The target is a YbaK/aminoacyl-tRNA synthetase-associated domain-containing protein from Bifidobacterium.

Target sequence: MSPECDHRPSDDVPYHGGDGDHGIRRAYTVTMDDRYERIVRFAAEHANRARIIEHKTAIVDLASAATVFDVTRAAATYVVETKEGVFAVIALASGHLRWRALGRALGLRQLHLASPDVVKDRTGYDVGTVGPLFLGIPAYMDRRLLPYDMIYCGTEDAHHTLAIDPQLIVEQNDVVGWFDGGEFTQRAQAM

Starting minibinder: MTREEFFEYLFNRYMSQLRREFSELYDRLKERLGDGFDEIAARIVAELASKVKVLGFGYDILMAIFLDKLQSILDDLEAEDEQ

Modelled complex:
Amino acid sequence: MSPECDHRPSDDVPYHGGDGDHGIRRAYTVTMDDRYERIVRFAAEHANRARIIEHKTAIVDLASAATVFDVTRAAATYVVETKEGVFAVIALASGHLRWRALGRALGLRQLHLASPDVVKDRTGYDVGTVGPLFLGIPAYMDRRLLPYDMIYCGTEDAHHTLAIDPQLIVEQNDVVGWFDGGEFTQRAQAM
Amino acid sequence: MTREEFFEYLFNRYMSQLRREFSELYDRLKERLGDGFDEIAARIVAELASKVKVLGFGYDILMAIFLDKLQSILDDLEAEDEQ
């Protein structure tokens, strides 16, 4: 469940509704907002620092993303469980992080990737679609993201990508710590 | 893509990547679990496939979860000092 549920949808709810002429202008304001719709409204409200990129290619991994944008600027949001709590880890998407080593460096005991049910319960995102906005949990952030003016994050829609200023991600989250992801990236075994 | 096609896609791709890029983990699990390993791996992938649509970078995130679950299984088996 997102702790930011009090954030009103930006919210010129249109009503040409169809059911006659009166009073349905509130229909969309009483429904729970779709996570993707919240991301789209957020990008519109911060148009100089965030935007949604539409693309014909369905992006389902970094390989498909590479046909659309510079994947060296792609970021992933992971959810981890530890003895100290549940956290987000926002990092460059390339490579595989050595989670146990990262946990030791951050002082987080028994760090492991959260189960799908924990991801859903704690963030409201479905596992595999977690973005850097509306997380509702504290976050650790990869310093390698900061030099870019814009980074690319997945959305819940395979044909849309969020381009966002990493400083805006910092402003919108409870960042409780930092790491250099390069120190924790596992190389694929040579072949 | 149907749910069955999604599962098949994920399973085949994750097992290929595991064998190719994480072969030490694969070999140690295969040694300890033998013929049972494929069934365990398939159950993990089926759970992941049932909980997510593949959007954006979701495939690579699910791979990370798959690897982490397999590593946990291996850790448990090795802590018991058996099979």

All structures and binding outcomes described here are computed, and none has been measured.

The first candidate carries I61D, in the binder's fourth helix, where Ile61 rests against target Tyr78 and Gly128. Computed binding goes down sharply, and the binder can no longer be placed reliably on the target. A charged carboxylate probably pays a high price for shedding water at this nonpolar contact. The starting sequence remains the working design.

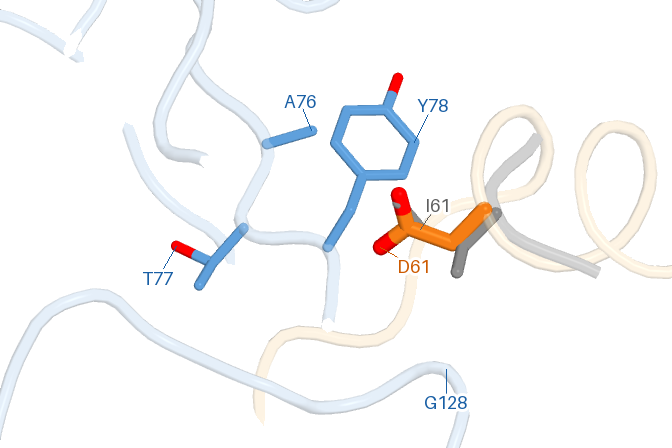
I61D near target Tyr78 and Gly128, with the old side chain in gray, the new one in orange and target residues in blue. Dashes in these pictures mark polar contacts in a single prediction; the description keeps to bonds found in a majority of the models.

V52L lengthens a binder loop residue that touches target Val127. The change is predicted to destabilize the complex severely, leaving no dependable bound arrangement. Both side chains are hydrophobic, so the likely issue is shape: leucine reaches farther and branches at a different carbon. Val52 stays.

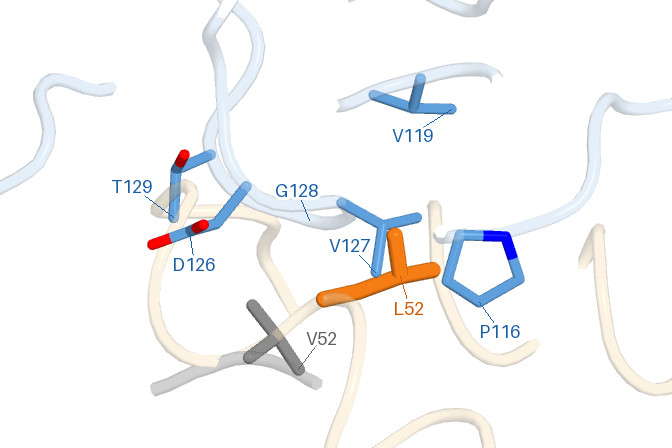
V52L beside target Pro116, Val119 and Val127.

In the same loop, F57W enlarges a ring that lies among target Ile59, Leu62, Phe69, Ala74, Tyr152, Cys153 and Gly154. Predicted binding is improved. Tryptophan gives up target Leu62 and Tyr152, keeps the rest and reaches Ala65. This largely nonpolar pocket appears to suit aromatic rings, and the larger one may fit better in this sequence background. Trp57 enters the working design.

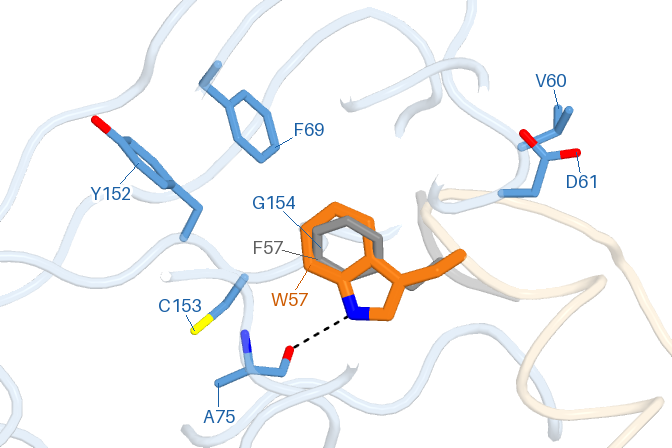
F57W among target Phe69, Ala75, Tyr152 and Cys153.

F22I replaces the binder's Phe22, which sits in the loop before the second helix and leans on target His96. Predicted binding is greatly reduced. Isoleucine finds no lasting contact, and the binder shifts: its Trp57 leaves target Ile59 and Ala65, and its Leu62 leaves target Val127. The flat ring may help set the orientation of the whole binder, and it is retained.

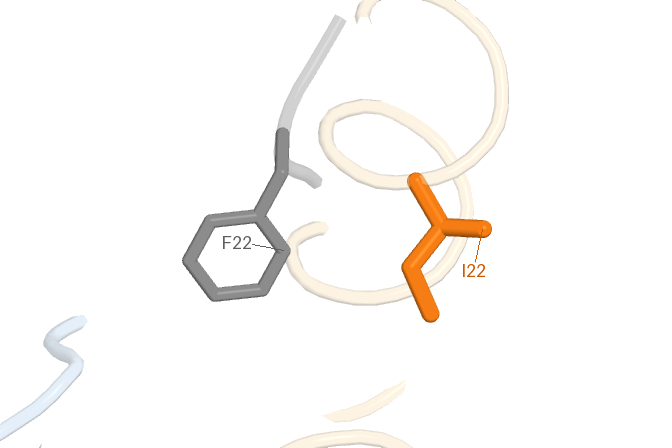
F22I, with no target residue near enough to be drawn.

The next candidate pairs S23Y with S72Y. Binder Ser23, in the second helix, has no consistent partner in this comparison, while Ser72, in the fourth, hydrogen-bonds to target Arg100. Computed binding drops steeply, and no trustworthy complex emerges. A bulky tyrosine may crowd the interface, although either change could be responsible. Both serines stay.

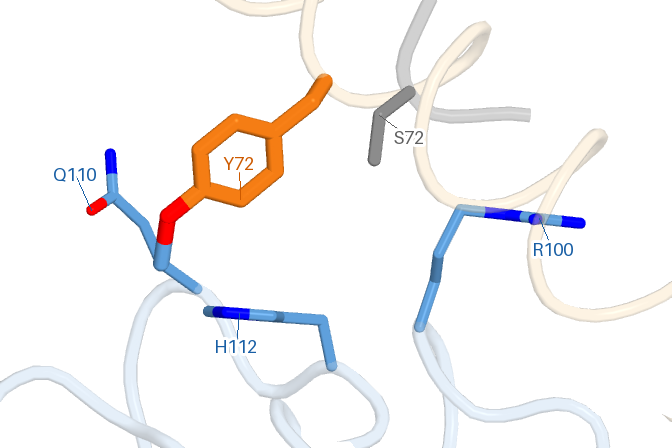
S72Y near target Arg100, Gln110 and His112.

L55V shortens a binder loop residue that only grazes target Val60 and Gly128. The change is predicted to stabilize the complex. Valine settles against target Thr129, Glu156, Asp157 and Ala158, although binder Trp57 loses touch with target Phe69. The compact side chain plausibly nests more easily against these target loops. Val55 is carried forward.

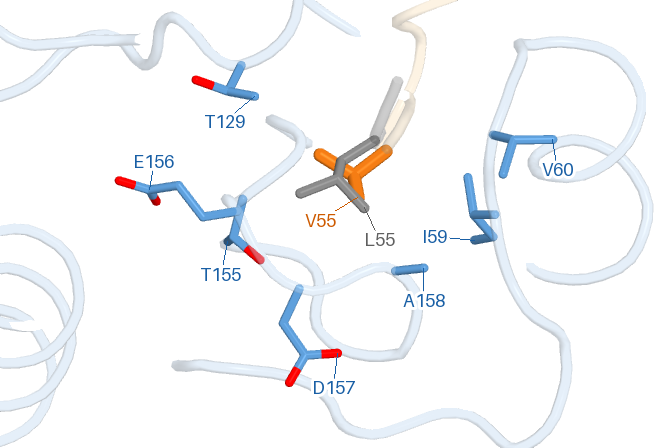
L55V beside target Thr129, Glu156, Asp157 and Ala158.

I65V trims a carbon from a residue of the binder's fourth helix that meets target Leu113. Predicted binding is essentially unchanged. Valine makes the same contact, suggesting that the extra carbon contributes little. The working design keeps Ile65.

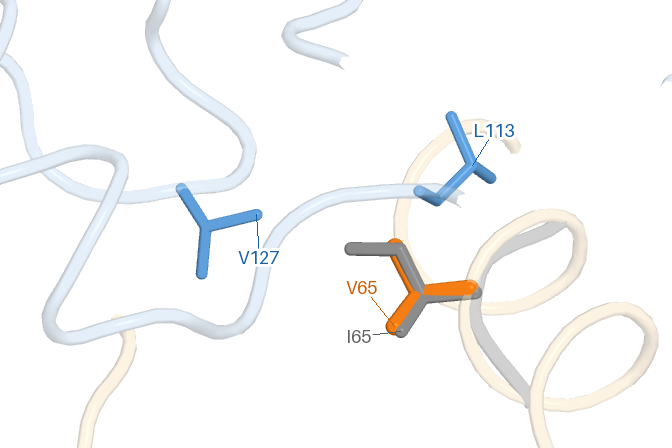
I65V with target Leu113 and Val127.

D60P falls near the start of that helix, where binder Asp60 touches target Asp61 and Leu62 and hydrogen-bonds to the latter's backbone. Computed binding goes down by a large margin. Proline still touches target Leu62 but loses the bond, and the binder moves. Its Ser23 and Trp57 gain contacts, while its Val55 parts from target Thr129, Glu156 and Ala158. The aspartate's hydrogen bond may hold the neighboring loop in register, and proline may also constrain the backbone unfavorably. Asp60 is kept.

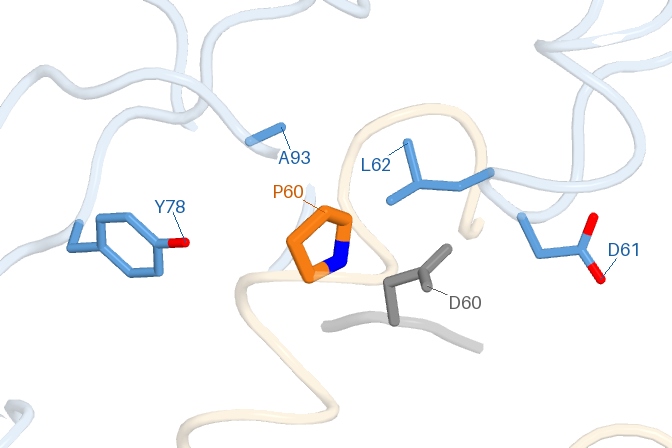
D60P near target Asp61, Leu62 and Tyr78.

Y59L and L67A arrive together in the fourth helix. Binder Tyr59 lies against target Val60 and Asp61, with a main-chain hydrogen bond to Val60, while binder Leu67 merely brushes target His96. Computed binding goes up. Leu59 preserves both the bond and the packing with target Val60, and Ala67 has no regular partner. Elsewhere, binder Arg13, Glu21 and Leu48 gain contacts with target Asp61, His96 and Pro116, respectively, while binder Trp57 loses target Ala76 and binder Gly58 loses a backbone bond to target Val60. Smaller side chains may let the helices settle closer, but neither change can be credited alone. Both join the working design.

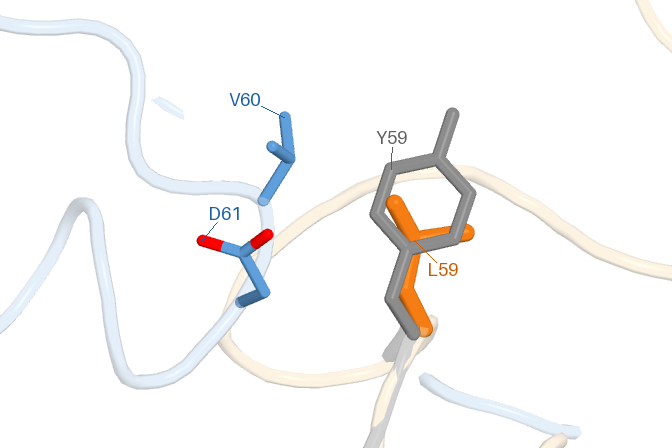
Y59L beside target Val60 and Asp61.

K53P replaces a binder loop lysine that touches target Thr129 and hydrogen-bonds to the backbone of target Glu156. Predicted binding is reduced. Proline meets target Asp126 instead and, among other rearrangements, binder Leu62 comes away from target Val127. Proline cannot donate a hydrogen bond and stiffens the loop, either of which could explain the decline. Lys53 remains.

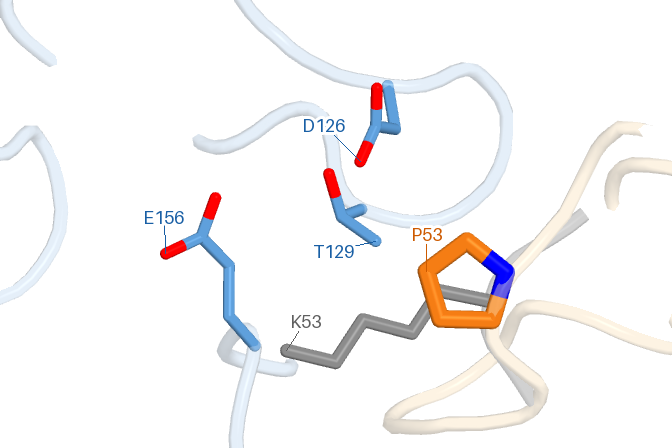
K53P with target Asp126, Thr129 and Glu156.

Another candidate combines W57M and D68N. Binder Trp57 fills its pocket and now hydrogen-bonds to the backbone of target Ala75. Binder Asp68, in the fourth helix, forms a salt bridge with target Arg100, touches target His112 and Leu113, and bonds to the Leu113 backbone. The pair is predicted to destabilize the complex strongly. Methionine reaches only target Asp61, Leu62 and Ala93. Asparagine keeps the backbone bond and meets target Trp99, but the salt bridge disappears, as does binder Ser72's bond to Arg100. An emptier pocket and a missing charge are both plausible causes. Neither change is adopted.

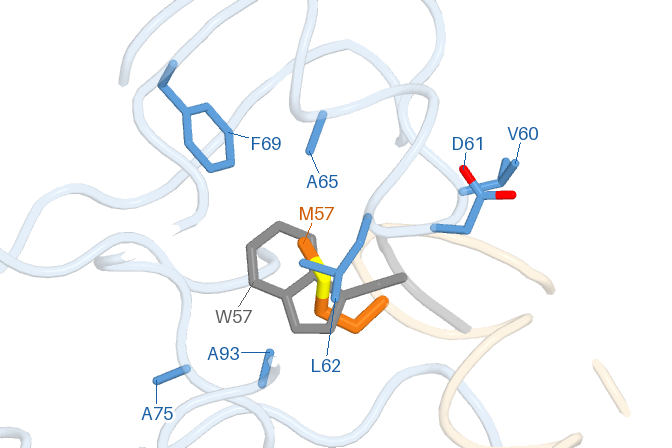
W57M among target Asp61, Leu62, Phe69 and Ala93.

D68I and D75W replace aspartates of the binder's fourth helix that each form a salt bridge with target Arg100. Computed binding falls far below that of the working design, and the binder's placement becomes uncertain. Nonpolar side chains probably leave the arginine without a countercharge, though the separate effects of the changes are unknown. Both aspartates stay.

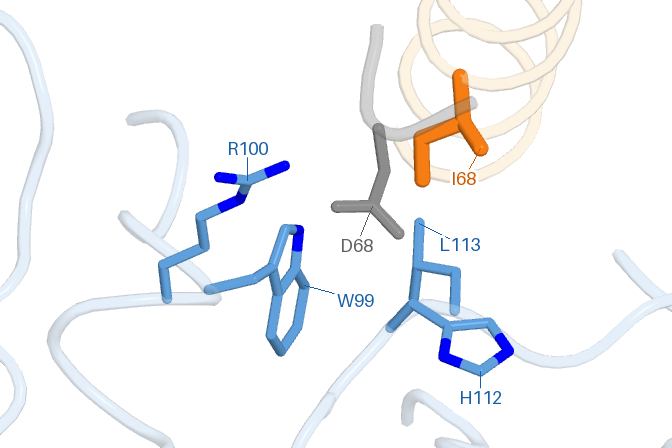
D68I near target Trp99, Arg100, His112 and Leu113.

W57F returns phenylalanine to the pocket, where binder Trp57 touches target residues including Ala65, Phe69 and Tyr152 and bonds to the Ala75 backbone. Predicted binding is about the same. Phenylalanine lacks that bond but contacts target Ile59, Leu62, Phe69, Ala74, Ala75, Ala93 and Cys153. Either ring seems adequate here, and the contacts do not explain why tryptophan's earlier advantage has faded. The working design keeps Trp57.

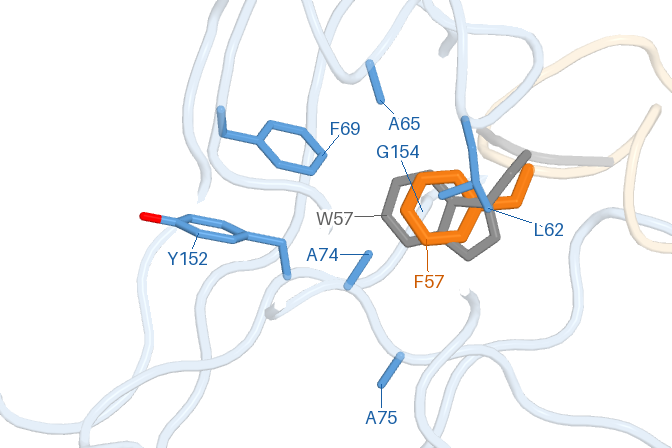
W57F among target Leu62, Phe69, Ala74 and Ala75.

G58I adds a branched side chain at the start of the binder's fourth helix, where Gly58 lightly touches target Val60 and Gly128. Predicted binding is much reduced. Isoleucine contacts Gly128 and makes a main-chain bond to Val60, but the preceding binder loop suffers: Val54 loses target Val60, Val55 loses target Asp157, and Gly56 loses its bond to target Asp61. The added bulk likely displaces the loop. Gly58 is retained.

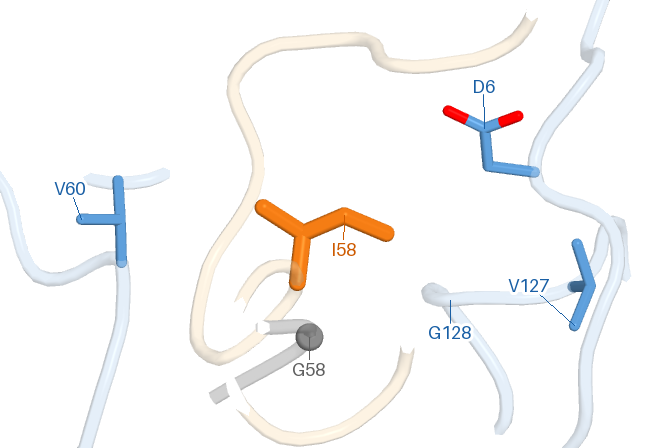
G58I beside target Val60, Val127 and Gly128.

G56F puts a ring on the binder loop glycine whose main chain hydrogen-bonds to target Ile59, Val60 and Asp61. Computed binding goes down sharply. Phenylalanine loses the Val60 bond and presses against target Ile59, Phe69, Cys153, Gly154 and Thr161, while binder Trp57 loses target Tyr152 and Cys153. The two rings appear to compete for one pocket, and glycine's backbone freedom may matter too. Gly56 stays.

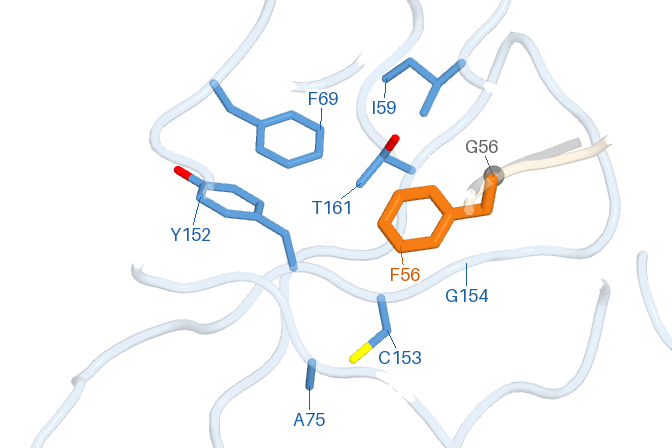
G56F among target Ile59, Phe69, Cys153 and Thr161.

The best design overall carries L55V, F57W, Y59L and L67A. Its predicted binding is greatly improved over the start, and its interface is modelled with confidence.

Final sequence: MTREEFFEYLFNRYMSQLRREFSELYDRLKERLGDGFDEIAARIVAELASKVKVVGWGLDILMAIFADKLQSILDDLEAEDEQ

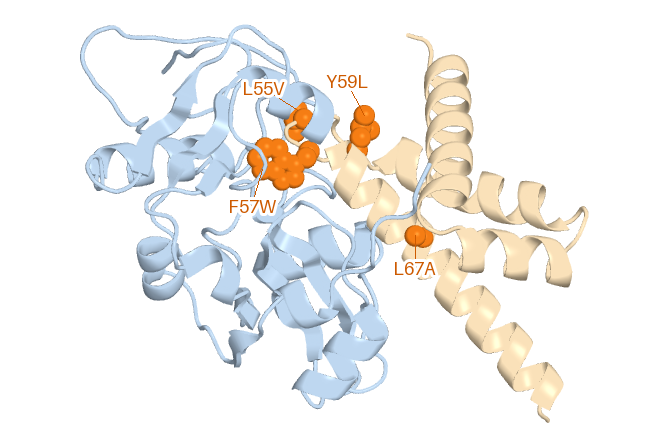
The whole final complex, with the target in pale blue, the binder in pale orange and side chains that differ from the start as orange spheres.

Against this target, the predictions favor a closely fitted binder loop that pairs its backbone with target Ile59 through Asp61 and places an aromatic residue at position 57, tryptophan or phenylalanine, in the pocket around target Phe69 and Cys153. Around that ring they favor glycine at binder positions 56 and 58, compact valines at 52 and 55, and the hydrogen-bonding Lys53 and Asp60. Extra bulk at the small positions and proline at 53 or 60 are best avoided.

Along the binder's fourth helix, the predictions favor nonpolar Ile61 against target Tyr78, isoleucine or valine at 65 against target Leu113, and Leu59 together with Ala67. Binder Asp68, Ser72 and Asp75 offer acidic and small polar partners to target Arg100, although their importance is inferred only from paired changes. Farther away, the binder's aromatic Phe22 is preferred against target His96. Predicted binding suffers with aspartate at 61, isoleucine at 22, tyrosines at both 23 and 72, or nonpolar residues at both 68 and 75.